Nanobody design against a SUI1 domain-containing protein

The target was a SUI1 domain-containing protein from Planctomycetota: MAGLFDGTPLERPVTCSHCNEPVDACACPRDASGEVLLAKDQPVRIRVEKRKKGKHVTVISGIDPVASDLATILKKLKSACAAGGTISDGAIEIQGDHADRVQKELDGLGFRSRIVR

The starting nanobody, numbered sequentially along its chain, was: QVQLQESGGGLVQPGGSLRLSCAASGRTFSYFRMGWFRQAPGKGREFVASINSNGDSTDYTDSVKGRFTISRDNAKNTMYLQMNNLKPEDTATYYCARLQRDPFYPGRLIADHWGQGTQVTVSS

The predicted pose of the binder on its target:
């Protein structure tokens, strides 16, 4: 409360510099430090890893867990790939080799993901 | 915002024990590997121990194996480091960190958040 009505300069911005809405009304995704972090600016990588007995897992890393909801993304990817999955060590894991389908789904969510070897 | 807060440090005699705690804010604690690092005066920060998201895989630096035990309680958003048989070379500021897979270099971990540190001093 202090500072708003005593002629002191504003202590901090009250509007979002990205969408120009008041910060309290802003819907932009933000990282843990409070800065806007859009899905397209997250360094998302998709890898297929070989696990025991020759099974494959598609691993999605680089999604910011504050700016984006990992649990919601996991649910969508599991449904789209008709496969099991989990979140482990900050990454999403989808059972099987689903790199192309995962990339399509992430594109639809606004991410600029890359499939890497 | 994610915040990590260490506690449990202190002054202890050689051979003594301490238990460090790292309390995390937020609902995403169970998504991440958690780690303990330490920094002695005049040295760089070094890895001590880590524990994966569900608690079933741990790693330790060689100098602490058999003496330190990392654990976590995901219901309480807390990670622990039980330190037994402490030695003067264990003297350091201990930091907890939230770790995730490096998107650019598989097999590596990056710390995306650090605690403020808690001092452990082992002195006779």
């Amino acid at each position: 409360m202090a500072g708003l009505f005593d002629g002191t300069p504003l202590e901090r911005p009250v509007t979002c510099s990205h969408c120009n809405e008041p910060v309290d009304a802003c819907a932009c995704p933000r990282d843990a430090s409070g800065e806007v972090l859009l899905a397209k600016d997250q360094p998302v990588r998709i890898r297929v890893e070989k696990r025991k007995k020759g099974k494959h897992v598609t691993v999605i890393s680089g999604i910011d867990p504050v700016a984006s909801d990992l649990a919601t993304i996991l649910k969508k990817l599991k449904s789209a790939c008709a496969a099991g999955g989990t979140i482990s060590d900050g990454a999403i894991e989808i059972q099987g080799d689903h790199a192309d389908r995962v990339q399509k789904e992430l594109d639809g969510l606004g991410f600029r993901s890359r499939i890497v070897r | 915002q994610v915040q990590l807060q260490e506690s449990g440090g202190g002054l202890v005699q050689p051979g003594g024990s301490l238990r460090l705690s790292c309390a995390a804010s937020g609902r995403t604690f169970s998504y991440f590997r958690m780690g303990w690092f330490r920094q002695a005066p005049g040295k760089g920060r070094e890895f001590v121990a880590s524990i994966n998201s569900n608690g079933d895989s741990t790693d330790y630096t060689d100098s602490v194996k058999g003496r330190f035990t990392i654990s976590r309680d995901n219901a309480k958003n807390t990670m622990y480091l039980q330190m037994n048989n402490l030695k003067p070379e264990d003297t350091a500021t201990y930091y907890c960190a939230r770790l995730q897979r490096d998107p650019f270099y598989p097999g590596r971990l990056i710390a995306d958040h650090w605690g403020q540190g808690t001092q452990v001093t082992v002195s006779s």

Every structure and binding outcome described here was computed, and none was measured in an experiment.

1. The swap F32Y, in the nanobody's CDR1 loop, was predicted to impair binding relative to the starting design. F32 had rested against the target's P65 and G90, and with tyrosine the complex could not be modelled with confidence. Tyrosine adds only a hydroxyl to the ring, so this spot may lack the room or a hydrogen-bond partner for it.

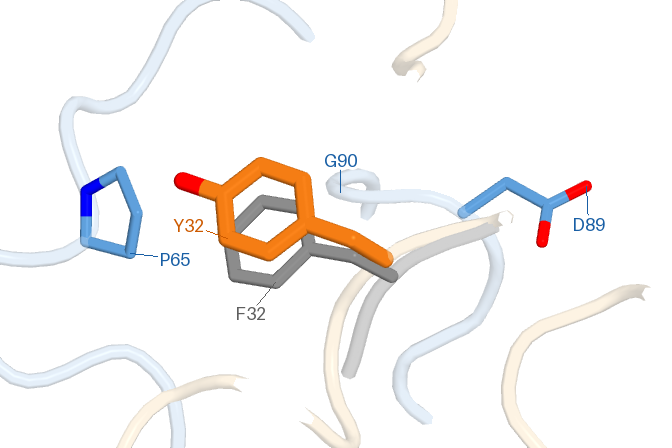
F32Y beside target residues P65, D89 and G90, with the old side chain in gray, the new one in orange and the target's residues in blue. These views use one predicted model apiece and draw its polar contacts as dashes; the text follows the consensus of the predictions, so the two can differ.

2. L99F, in CDR3, gave a large predicted loss. L99 had only grazed the target's D89, yet the candidate had no reliable binding mode. So faint a contact does not explain the result, though the larger ring may have disturbed the shape of the nanobody's own loops.

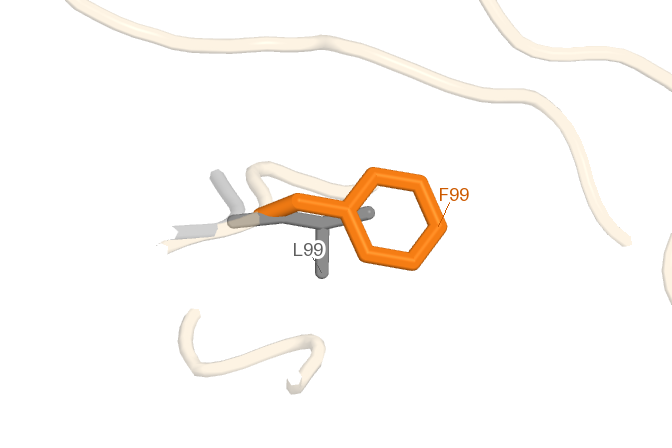
L99F, with no target residue near enough to be drawn.

3. Further along CDR3, P103Q was expected to reduce affinity sharply. The proline had sat against the target's S61 and G62 while its backbone hydrogen-bonded to the target's R47. With glutamine, the nanobody's placement became uncertain. Proline restricts the backbone and offers a compact nonpolar surface, and a flexible, polar replacement probably gave up both advantages.

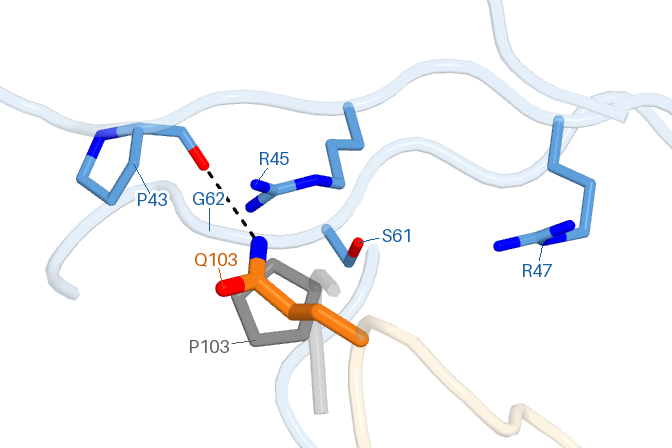
P103Q with target residues P43, R45, R47, S61 and G62.

4. The CDR2 swap N52P brought a predicted loss. N52 had made only glancing contact with the target's D89, and no dependable complex emerged for the candidate. Proline may have bent the backbone next to the nanobody's S53, which hydrogen-bonded to that same aspartate.

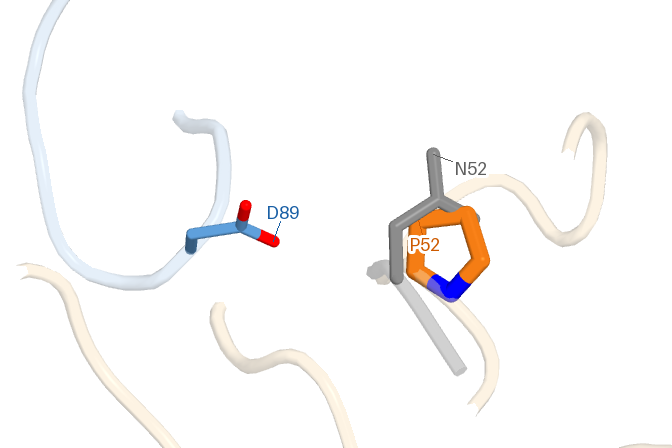
N52P near the target's D89.

5. Pairing Y31V in CDR1 with F104K in CDR3 was predicted to impair binding severely. Y31 had lain against the target's L70 and I87, with backbone hydrogen bonds to its D89 and G90, while F104 had covered the target's P43 and R45. The candidate could not be placed with confidence. Trading broad aromatic rings for a short valine and a charged lysine plausibly removed useful packing, but neither swap can be blamed separately.

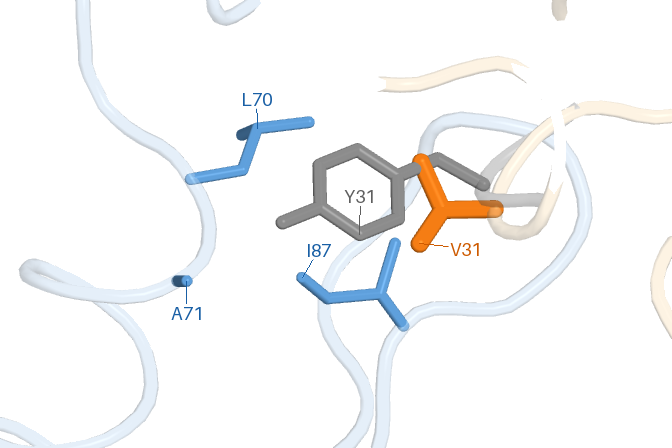
Y31V, with the candidate laid onto the earlier design's pose, beside target residues L70, A71 and I87.

6. With F32N in CDR1, affinity was expected to fall steeply. The ring that had met the target's P65 and G90 gave way to a small polar amide, and the model settled on no trustworthy arrangement. Together with F32Y, this suggested that the patch prefers a nonpolar partner.

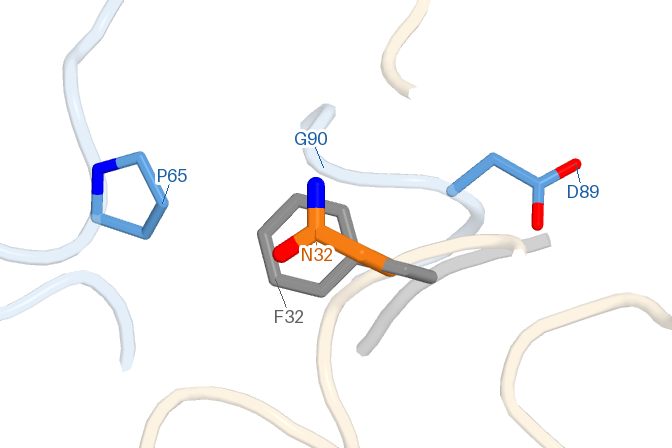
F32N with target residues P65, D89 and G90.

7. N52S, in CDR2, was predicted to improve binding. Serine only brushed the target's D89, just as asparagine had. Elsewhere, the nanobody's R101 lost its salt bridge to the target's E49 and gained hydrogen bonds to the side chain and backbone of the target's S88. A smaller residue may have let CDR2 settle more comfortably, although the contacts at position 52 showed no clear cause. This candidate became the best design so far.

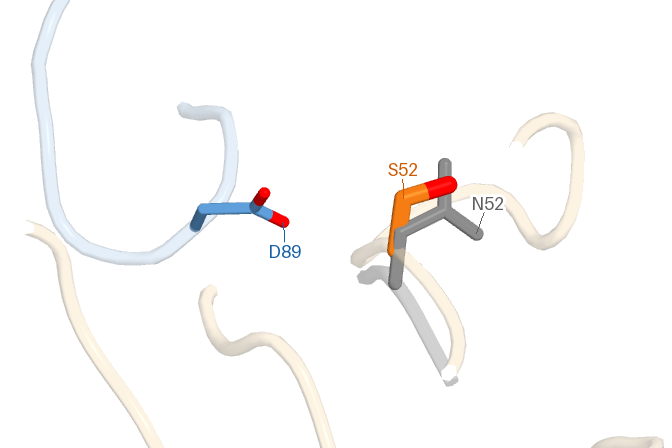
N52S near the target's D89.

8. Added on top of N52S, the CDR1 swap R33A was expected to enhance affinity. R33 had formed a salt bridge with the target's D89, and alanine stayed in contact without the charge pairing. The nanobody's R101 also left the target's S88 and regained its bridge to E49. Salt bridges carry a cost in shedding water and immobilizing long side chains, so the one at position 33 may have been worth less than the room it took up. R33A was carried forward.

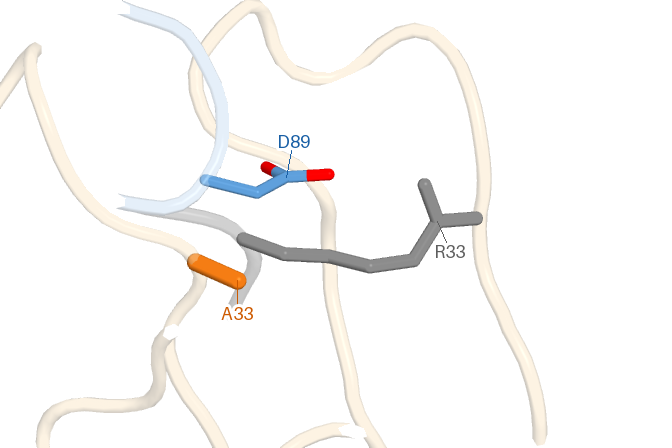
R33A beside the target's D89.

9. A candidate combining S53P in CDR2 and R98K in CDR3 showed a large predicted loss. S53 had hydrogen-bonded to the target's D89 through both its backbone and its hydroxyl, whereas R98 had scarcely reached the target's P65. No convincing complex was found after the swaps. Proline has neither a hydroxyl nor a backbone NH, which makes S53P the likelier cause, but it was not tried alone.

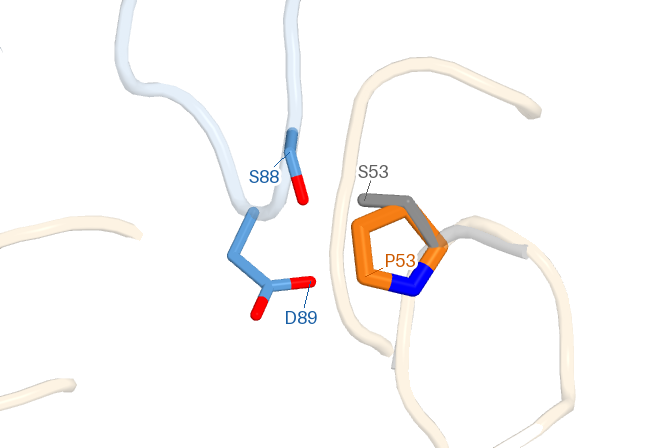
S53P, with the candidate superimposed on the earlier design's pose, beside target residues S88 and D89.

10. Together, F32S in CDR1 and R101I in CDR3 were expected to reduce affinity greatly. Serine lost the ring's packing against the target's P65 and G90, and only skimmed D89 and G90. Isoleucine kept R101's backbone hydrogen bond and packing with the target's D89, but lost the salt bridges to E49 and E93 and the contact with A91. A new contact between the nanobody's V2 and the target's A32 evidently did not compensate. Either swap, or both, could have been responsible.

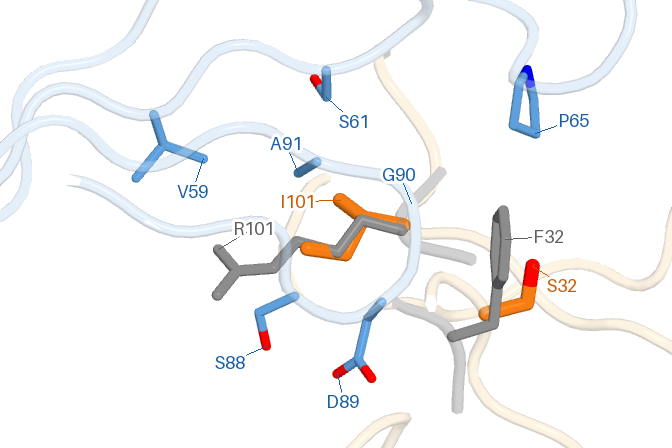
R101I and F32S among target residues V59, S61, P65, S88, D89, G90 and A91.

11. The CDR3 pair L109Y and H113I produced a predicted gain. L109 had hardly touched the target's D89, whereas tyrosine pressed against it and formed a hydrogen bond. H113 had grazed the target's V66, and isoleucine made no lasting target contact. Meanwhile, the nanobody's Q100 picked up contact with the target's G90, and R101 lost its hold on the target's A91 and E93. A hydroxyl reaching the aspartate is an appealing explanation, though the swaps were not separated. Both joined N52S and R33A in the best design so far.

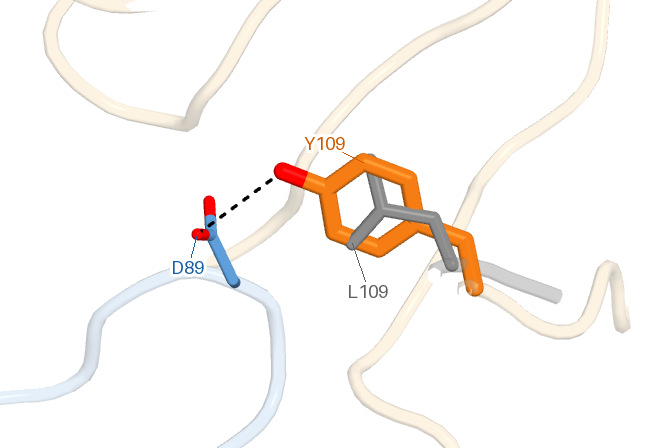
L109Y beside the target's D89.

12. In CDR2, S53I was predicted to impair binding badly. The serine had nestled against the target's S88 and hydrogen-bonded to both the side chain and backbone of D89. With isoleucine, the binding geometry was left in doubt. Its branched side chain cannot replace the hydroxyl's bonds and was probably too bulky for so close an approach.

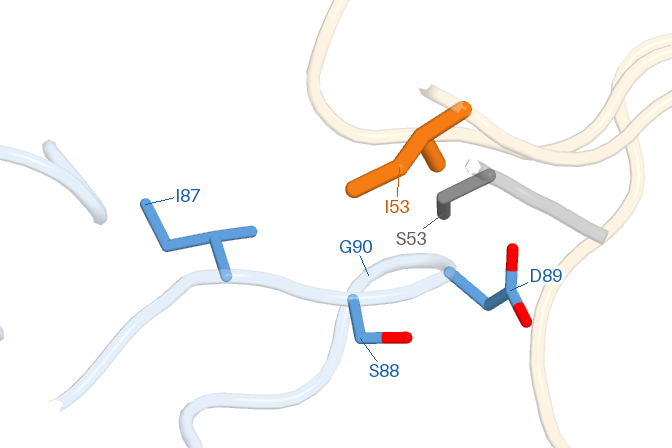
S53I with target residues I87, S88, D89 and G90.

13. Making S52D in CDR2 alongside R101P in CDR3 led to a large predicted loss. S52 had sat at the fringe of the target's D89, while R101 had shared a backbone hydrogen bond with that residue and a salt bridge with the target's E49. The candidate yielded no reliable complex. The new aspartate may have repelled the target's D89, and proline would remove the positive charge and could disrupt the backbone pairing. Their separate effects are unknown.

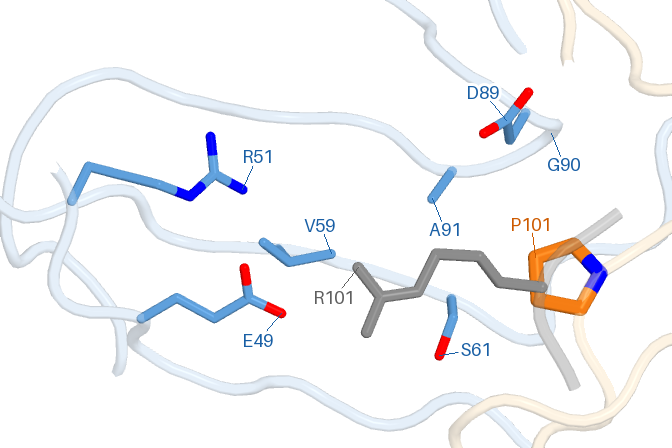
R101P among target residues E49, R51, V59, S61, D89, G90 and A91.

14. The CDR1 swap F32D was expected to reduce affinity substantially. In the best design so far, F32 lay against the target's P65, L70 and G90, whereas aspartate managed only a faint contact with D89. Other contacts shifted too. The nanobody's Q100 lost the target's G90, R101 exchanged the target's E49 for the backbone of S88, S53 moved its packing from the target's S88 to D89, and R98 settled against the target's P65. A short, charged side chain probably suited this nonpolar patch poorly, especially with another aspartate nearby.

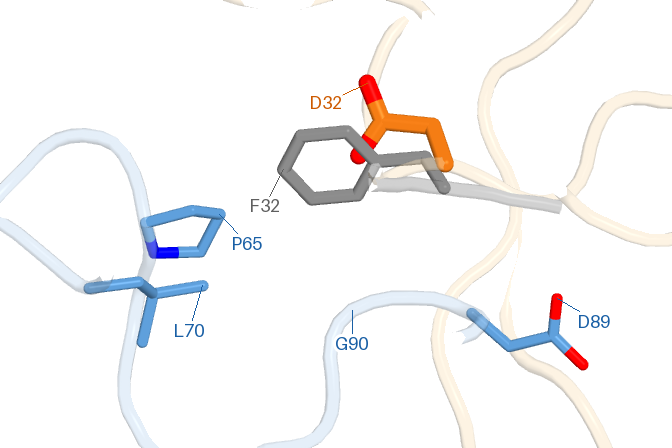
F32D with target residues P65, L70, D89 and G90.

15. For L99Y in CDR3, the predicted loss was large. Leucine had again been only marginally in touch with the target's D89, and the tyrosine candidate could not be positioned reliably. Target contacts offered little explanation, but the similar result with phenylalanine suggested that an aromatic ring fits poorly in this part of the nanobody.

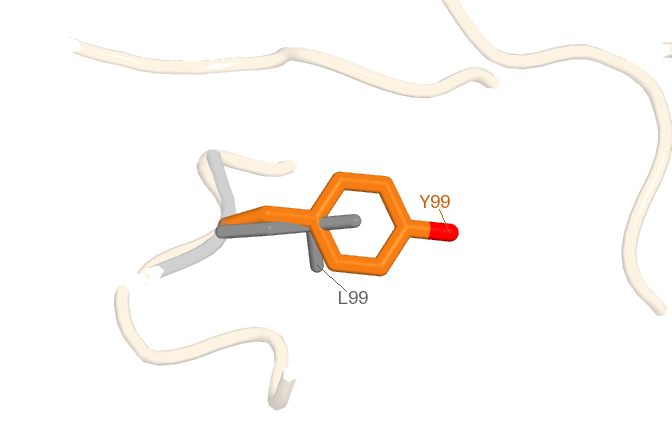
L99Y, with no target residue close enough to appear.

16. Q100Y, also in CDR3, left predicted binding about the same. Glutamine and tyrosine both leaned on the target's P65 and G90, so the ring apparently added little that glutamine had not supplied. The best design so far kept Q100.

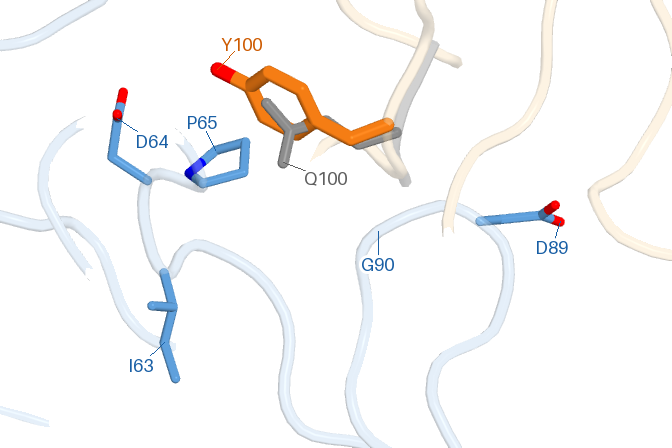
Q100Y with target residues I63, D64, P65, D89 and G90.

17. The CDR3 swap R101W was predicted to impair binding. Tryptophan preserved the backbone hydrogen bond and packing with the target's D89, but gave up the salt bridge to E49. It also removed a positive charge from the vicinity of the target's R51. Any relief from that repulsion seems to have been outweighed by the lost attraction or the ring's bulk.

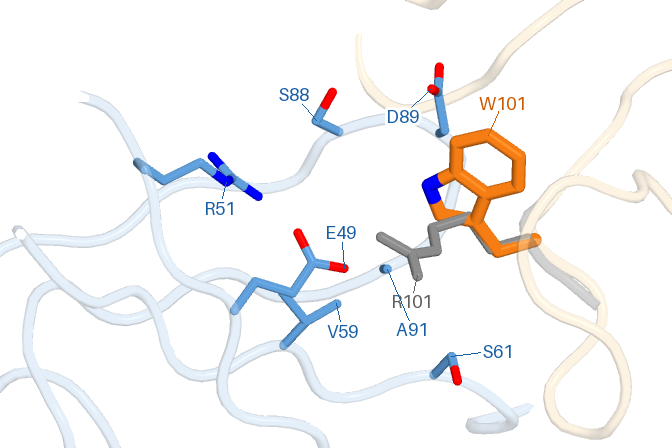
R101W among target residues E49, R51, V59, S61, S88, D89 and A91.

The best design overall was candidate 11, carrying R33A, N52S, L109Y and H113I. It was predicted to bind far better than the starting nanobody, and its interface was modelled with confidence.

Its sequence was: QVQLQESGGGLVQPGGSLRLSCAASGRTFSYFAMGWFRQAPGKGREFVASISSNGDSTDYTDSVKGRFTISRDNAKNTMYLQMNNLKPEDTATYYCARLQRDPFYPGRYIADIWGQGTQVTVSS

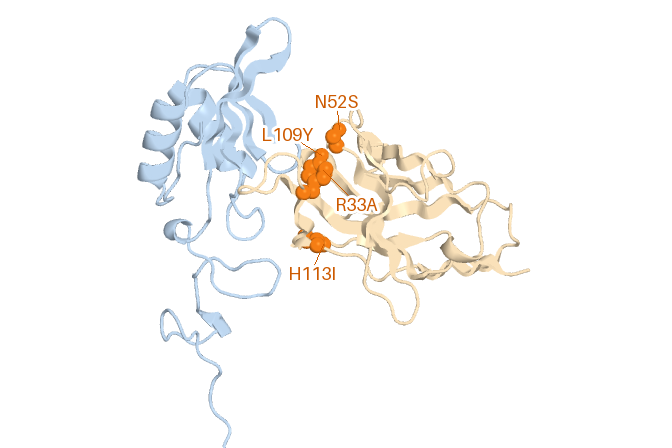
The whole final complex, with the target in pale blue, the nanobody in pale orange and the side chains that differ from the start as orange spheres.

The predictions favored a binder that surrounds the target's D89 and G90 loop with all three CDRs. The nanobody's Y31 and R101 paired with that loop's backbone, while the hydroxyls of S53 and Y109 hydrogen-bonded to the aspartate, although Y109 was only ever introduced together with I113. Small neighbors were preferred, with serine over asparagine at binder position 52 and alanine over arginine at 33, even at the price of a salt bridge.

Around that center, the predictions favored phenylalanine at binder position 32 for the target's P65, L70 and G90, arginine at 101 within reach of the target's E49, and proline at 103 against the target's S61 and G62. The nanobody's Y31 and F104 rings, which met the target's I87 and its P43 and R45 respectively, also looked worth keeping, though they were only replaced as a pair. Binder position 100 accepted either glutamine or tyrosine.

On the binder, the predictions argued against polar or charged residues at 32, aromatic rings at 99, proline at 52, and giving up the serine at 53, the arginine at 101 or the proline at 103.